# Fitting a minibinder to an L,D-transpeptidase surface

How does a small helical protein grip a surface where oily groups, charges and exposed backbone lie side by side? Covering nonpolar atoms is generally favorable, but stripping water from their polar neighbors has a price. That is the problem posed by our target, an L,D-TPase catalytic domain-containing protein from Pseudonocardia. Nothing here is measured; every structure and outcome is predicted.

Target sequence: MAEIDSRTARRTRRRRALAVTAAGLFLGLGAAGTALAVPDTTTVPGTPCSEAAQACVDLASDQAWIIENGAVTYGPVDISHGGQGTETPTGDFAVYDKDADHYSAEFDGAPMPWSVFFAPGGIAFHEGDRNSTSAGCVKLRSHDATVFFGKLDQNARVEVR

Starting binder, 63 residues: QRSEKYKGMTFSEVFIAFIEENPDIPDKDFDAFAAAFDAFMKKNLSEEEYEKFRKKFYRYLKK

Here is the predicted structure of the unmutated complex.
Amino acid sequence: MAEIDSRTARRTRRRRALAVTAAGLFLGLGAAGTALAVPDTTTVPGTPCSEAAQACVDLASDQAWIIENGAVTYGPVDISHGGQGTETPTGDFAVYDKDADHYSAEFDGAPMPWSVFFAPGGIAFHEGDRNSTSAGCVKLRSHDATVFFGKLDQNARVEVR
Amino acid sequence: QRSEKYKGMTFSEVFIAFIEENPDIPDKDFDAFAAAFDAFMKKNLSEEEYEKFRKKFYRYLKK
């Protein structure tokens, strides 16, 4: 008797997992309006970022994307970012400057090729060695840095999560 | 008008097309990249588009 309940529970859990997706549709026929009434986080599938982003950074997974018109058009690409004590800031930002052949005053003239500046303190996407952390910048492979530089213009929205 | 392929493209689209079509150009050797990109634009764009996009690219050099 318990064996049948166990099998039923597994089918019910699978049906509840699908029905949480679809019972989000059953109970959510009434709650579909409720789900629409509580949306404050709509993300582009496969990213932690909103449809408003043009660049998306996920610090936990060390990945970034280009998003155009609410869809991923480039990425995921591998990144590195700020280390302990020099963390890359999270939040919503906008590109305020670009410099293809940049040398950082904040870091003793260190080269920052293909810089796309988005956060205070000279924080940018740029080409760099992704096997080590940075002082806050988002480091990309050379090819990916050129793509980000080419696709992100002044005022492009950057979301760091 | 050296190529119809790039007609009507924005600067961003031309820049991206260049890097996709020329994977062996060193992205880290900035002077080599810039020279190759300039030659690419001159070869493939109208004179008017070349001048416009060259100006836009040059604004990103050294600040």

The binder's first helix lies along the target helix spanning S142 to K151. Its second helix meets target W114, and its third reaches target K98, F149 and D153. Each trial is compared with the reference, meaning the best design so far.

## Trial 1: F30V

Q: After F30V, does the binder hold the target more or less avidly?

A: Far more avidly, by prediction, and F30V enters the reference. In helix 2, valine touches target A100, D101 and W114, just as phenylalanine does. Binder D31 also approaches the like-charged D101, hardly an obvious benefit. The smaller side chain may fit better, but the contacts do not explain the gain.

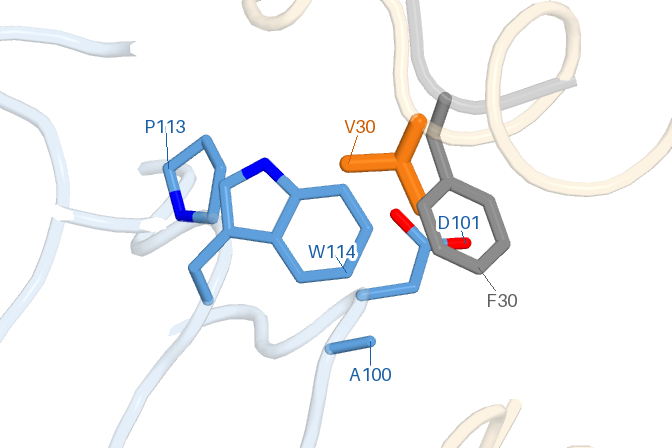
F30V beside target A100, D101, P113 and W114, with the old side chain gray, the new one orange and target residues blue. Here and below, any dashes link polar atoms that lie close in one sampled model; some don't hold up in repeat predictions, and the text doesn't count them.

## Trial 2: F33S

Q: How does F33S alter the interaction?

A: The predicted interaction is diminished, so F33 stays. This helix 2 ring rests against target W114 and T146, whereas serine reaches only W114. A small polar group probably covers this patch too poorly.

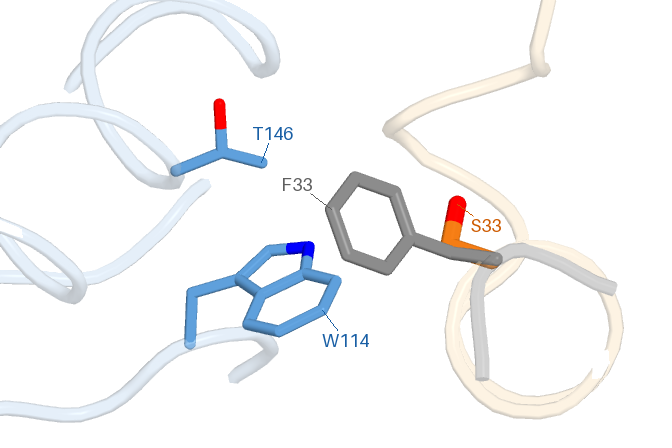
F33S beside target W114 and T146.

## Trial 3: F15L/Y60N

Q: Does F15L/Y60N bind more tightly than the reference?

A: No, computed binding is far weaker, and both substitutions are dropped. In helix 1, L15 keeps target G150 but loses F149. In helix 3, N60 keeps target K98 but gives up F149 and the hydrogen bonds to A100 and D153. Binder S12 also loses its bond to G150. Uncovering F149 from both sides may be costly, though neither substitution can be blamed alone.

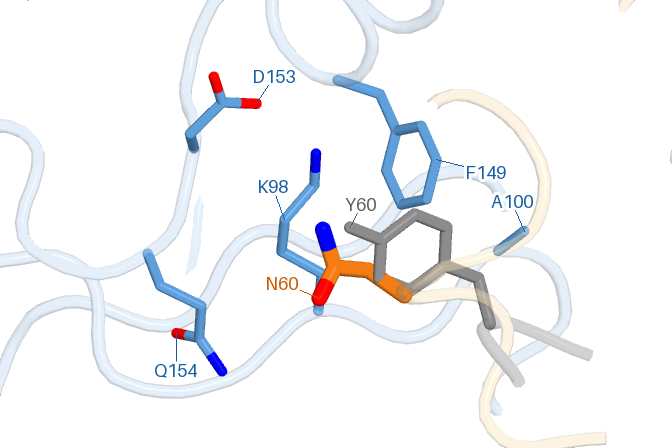
Y60N among target K98, A100, F149, D153 and Q154.

## Trial 4: D27Q

Q: How is binding affected by D27Q?

A: Very negatively, in the prediction, so the reference stands. D27, in the loop after helix 1, touches target S142. With the longer, neutral glutamine, the binder cannot be placed reliably, leaving no contacts to explain the loss.

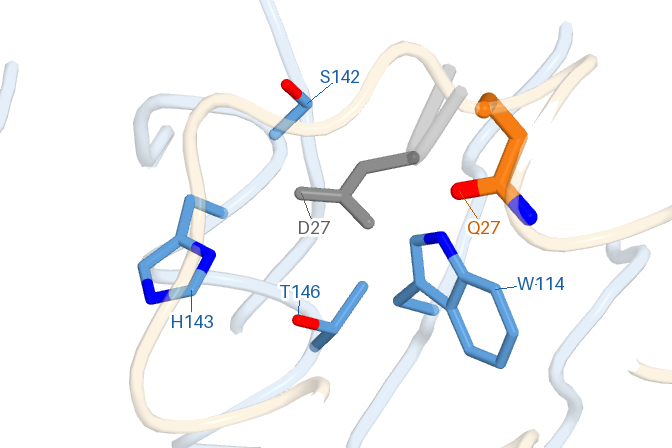
D27Q overlaid on the earlier design's pose, near target W114, S142, H143 and T146.

## Trial 5: Y60T

Q: With Y60T, is binding more or less avid?

A: Less avid, as modelled, and tyrosine remains. Threonine still touches target K98 and F149 and keeps the backbone hydrogen bond with A100, but loses the bond to D153. Either that bond or the broad aromatic ring could account for the difference.

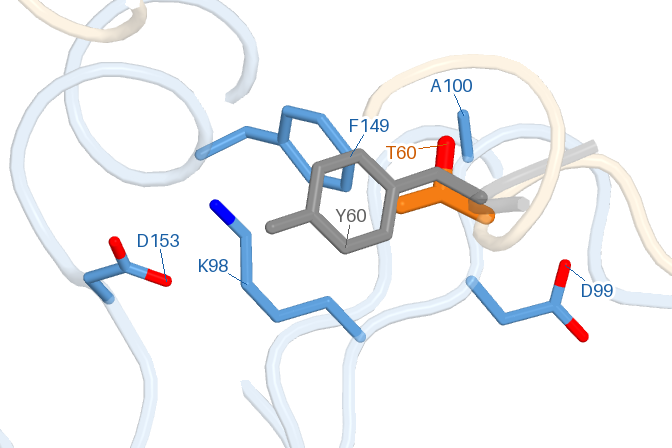
Y60T with target K98, D99, A100, F149 and D153.

## Trial 6: Y60W

Q: What does Y60W do to the interaction?

A: It leaves the predicted interaction about the same, and the reference keeps Y60. Like threonine, tryptophan retains target K98, F149 and A100 without bonding to D153. Since only threonine suffers, aromatic bulk seems to matter more than that hydrogen bond.

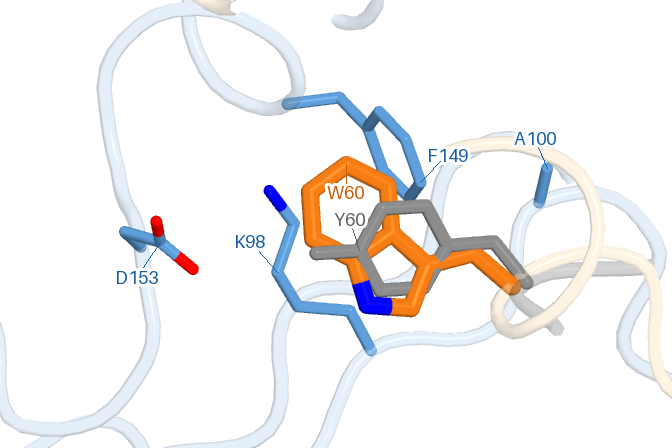
Y60W with target K98, A100, F149 and D153.

## Trial 7: S12L

Q: Is S12L a tighter binder than the reference?

A: No, it is predicted to be much weaker and is set aside. S12, in helix 1, hydrogen-bonds to the backbone of target G150; the variant has no dependable pose. Leucine's side chain cannot make that bond and may crowd the closely approaching helices.

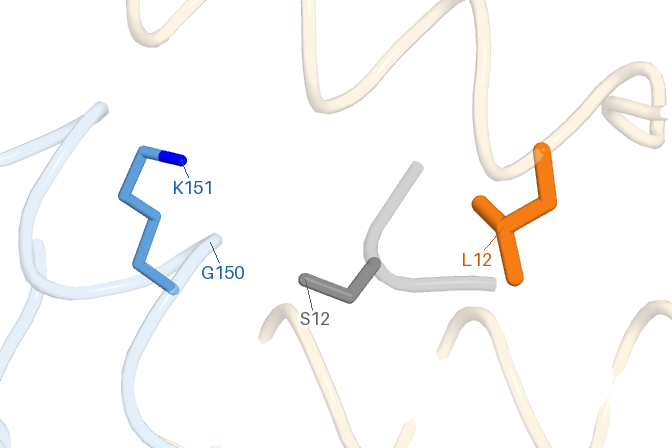
S12L overlaid on the earlier design's pose, beside target G150 and K151.

## Trial 8: S12R/F57Y

Q: How does binding respond to S12R/F57Y?

A: Predicted binding falls sharply, and neither substitution is kept. In the reference, S12 bonds to target G150, while F57 in helix 3 only grazes target W114. The variant's placement is uncertain. Given S12L, the bulky arginine is the likelier cause, but F57Y is not tested separately.

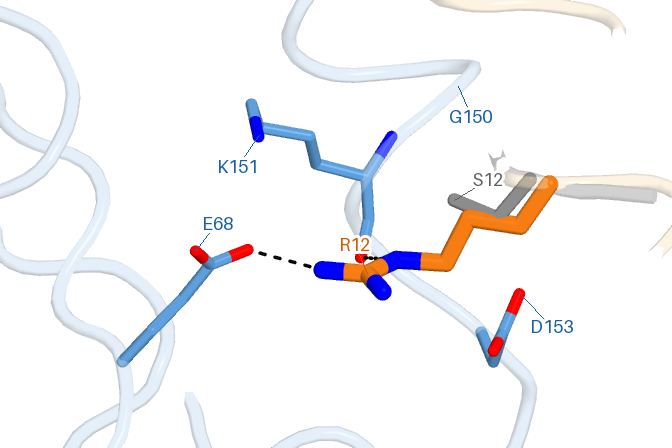
S12R near target E68, G150, K151 and D153.

## Trial 9: D27L/E51L

Q: After D27L/E51L, is the target held more or less avidly?

A: More avidly, by computation, and both substitutions join the reference. Where D27 touches only target S142, L27 lies against S142, H143 and T146 and makes a backbone hydrogen bond to W114. Position 51, in helix 3, has no consistent target contact before or after. Broader packing by L27 is a plausible cause, although a contribution from L51 cannot be excluded.

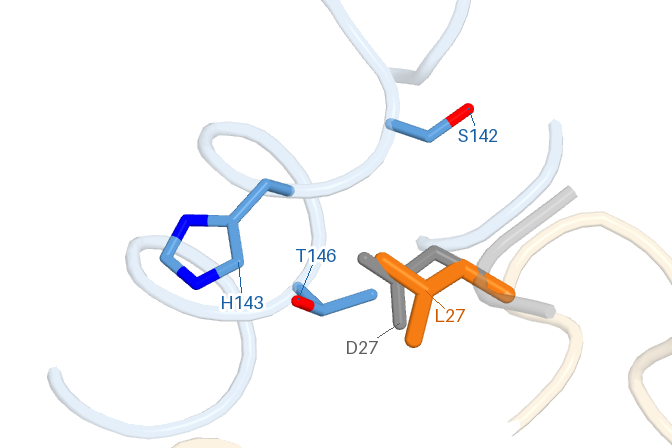
D27L beside target S142, H143 and T146.

## Trial 10: I16T/K62L

Q: How does I16T/K62L change the interaction?

A: The modelled interaction is greatly diminished, and the pair is discarded. I16, in helix 1, nestles against target V147 and K151. K62, in the binder's tail, forms a salt bridge with target D97 and meets D99 through packing and a backbone hydrogen bond. The variant yields no trustworthy pose, so lost nonpolar packing, lost charge pairing or both could be responsible.

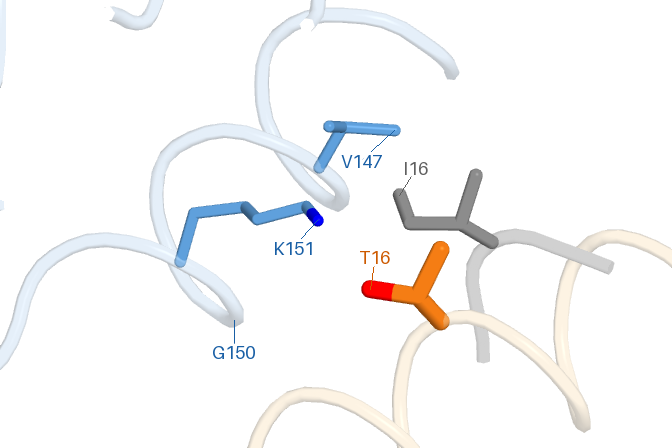
I16T beside target V147, G150 and K151.

## Trial 11: K62H

Q: Does K62H bind more tightly than the reference?

A: No, predicted binding is essentially unchanged, and K62 stays. Histidine gives up the salt bridge to target D97 and the hydrogen bond to D99, which it merely brushes. These contacts appear dispensable, pointing tentatively to I16T as the trouble in the previous trial.

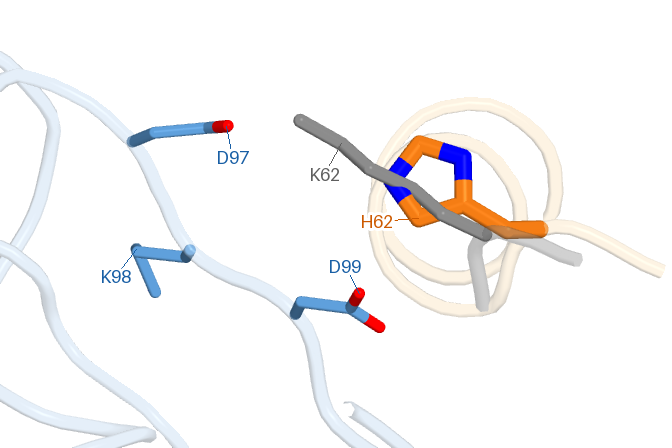
K62H near target D97, K98 and D99.

## Trial 12: S12N

Q: How is binding affected by S12N?

A: Negatively, as computed, so serine is retained. Asparagine preserves the bond to target G150, presses against that residue and adds a hydrogen bond to D153. Binder I16 also reaches G150, while Y60 loses its bond to D153. Extra contacts need not help: position 12 may simply have little room for a larger group.

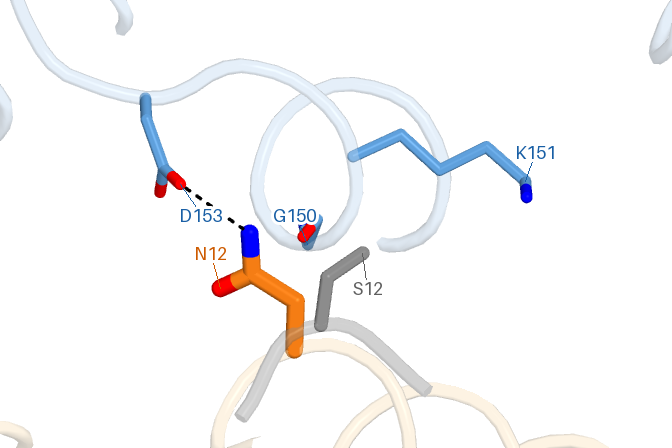
S12N with target G150, K151 and D153.

## Trial 13: L27D/V30F

Q: With L27D/V30F restoring two starting residues, is binding more or less avid?

A: Less avid, by prediction, so L27 and V30 remain. D27 scarcely reaches target S142 and loses leucine's contacts with W114, H143 and T146. F30 has the same partners as valine. Elsewhere, binder P26 settles against target H143 and T146, I16 gains target G150, and D31 leaves target D101. These shifts apparently fail to compensate, and the two reversions' costs cannot be separated.

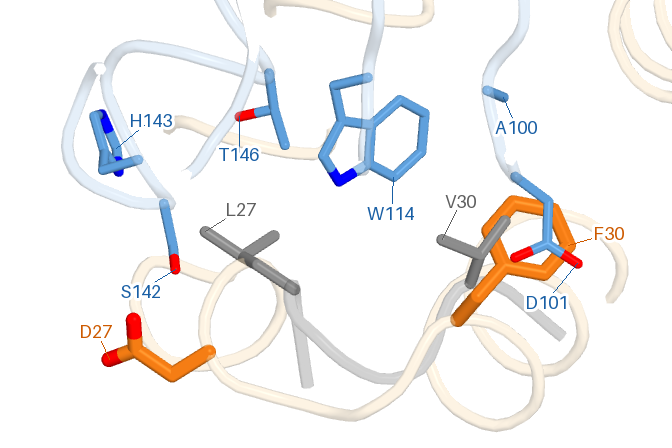
L27D/V30F with target A100, D101, W114, S142, H143 and T146.

## Trial 14: Y60W

Q: How does Y60W alter the interaction now that the reference carries L27 and L51?

A: The computed interaction is again about the same, and Y60 stays. Tryptophan keeps the packing against target K98 and F149 and the backbone bond with A100, losing only the D153 bond. Either ring seems to serve.

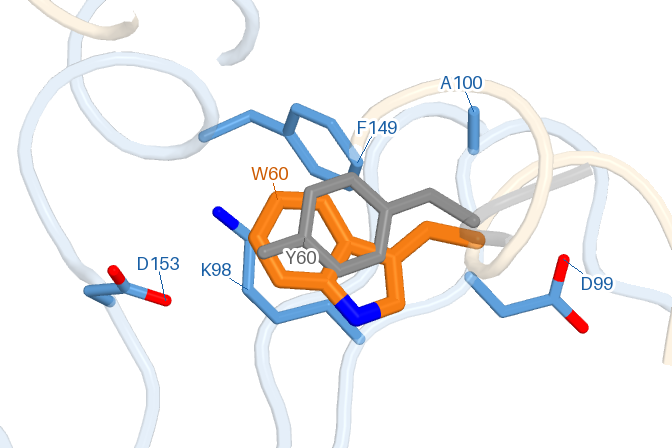
Y60W among target K98, D99, A100, F149 and D153.

## Trial 15: S12Y/I16V

Q: Does S12Y/I16V grip more tightly than the reference?

A: No, modelled binding is far weaker, and neither substitution carries forward. No convincing pose emerges. Tyrosine may be too large where serine bonds to target G150, while valine trims the side chain covering target V147 and K151. The result fits crowding at position 12 without isolating it.

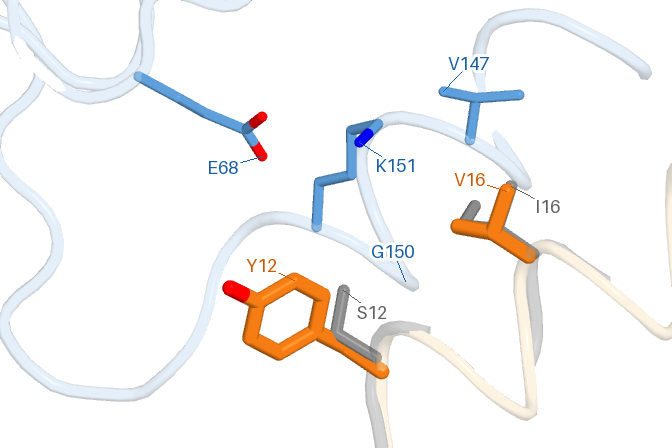
S12Y/I16V overlaid on the earlier design's pose, near target E68, V147, G150 and K151.

## Trial 16: F15S

Q: What happens to binding with F15S?

A: It is predicted to drop steeply, so F15 stays. From helix 1, this ring spans target W114, T146, F149 and G150. With serine, the binder finds no reliable placement, probably because a hydrophobic anchor is gone from the middle of the interface.

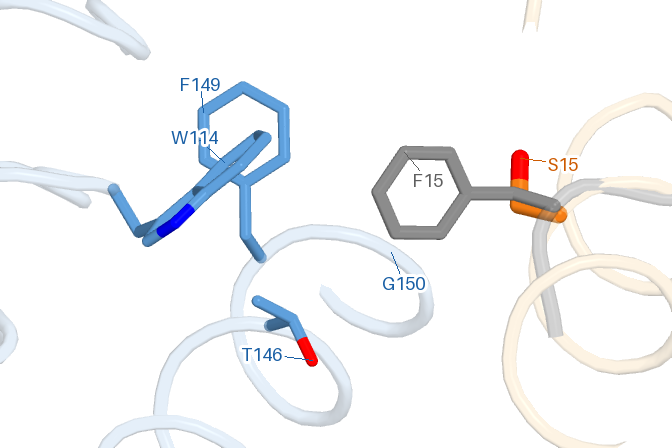
F15S overlaid on the earlier design's pose, with target W114, T146, F149 and G150.

## Trial 17: K28L

Q: After K28L, does the binder hold on more or less avidly?

A: More avidly, by prediction, and K28L is adopted. This loop lysine pairs with target E127 in the starting design, but in the reference it only touches S142. Leucine keeps S142 and packs against target P113 and E127. A compact nonpolar group plausibly suits this spot better than a flexible, unpaired charge.

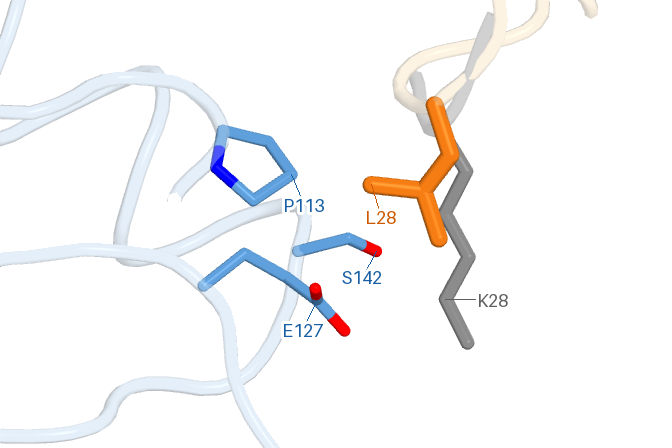
K28L beside target P113, E127 and S142.

## What this target wants

The best design overall is D27L/K28L/F30V/E51L. It is predicted to bind far better than the start, with a confidently modelled interface.

Final sequence: QRSEKYKGMTFSEVFIAFIEENPDIPLLDVDAFAAAFDAFMKKNLSEEEYLKFRKKFYRYLKK

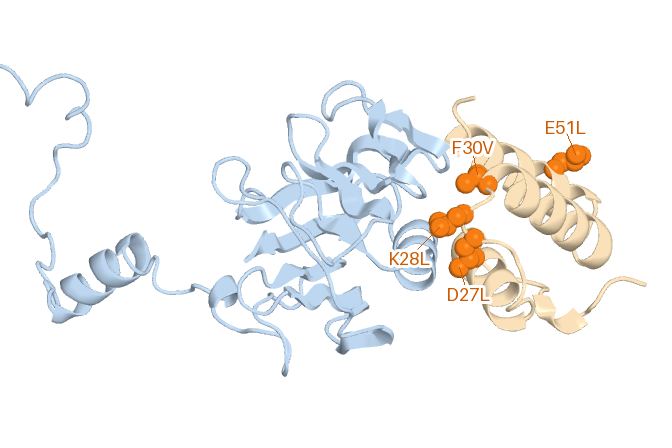
The whole final complex, with the target pale blue, the binder pale orange and the side chains changed by D27L/K28L/F30V/E51L as orange spheres.

The predictions favor a hydrophobic center, with binder F15 and F33 against target W114 and a large aromatic, tyrosine or tryptophan, at position 60 over target K98 and F149. Around it they favor aliphatic side chains: valine at binder position 30, leucine at 28 and, on evidence from paired substitutions, leucine at 27 and isoleucine at 16. Position 12 does best with a small serine bonded to the backbone of target G150.

They disfavor larger residues at binder position 12, small polar replacements for the rings at 15, 33 and 60, glutamine at 27 and phenylalanine at 30. Binder K62's salt bridge and Y60's hydrogen bond to target D153 appear optional. On this surface, predicted binding seems to depend chiefly on nonpolar side chains sized to fit.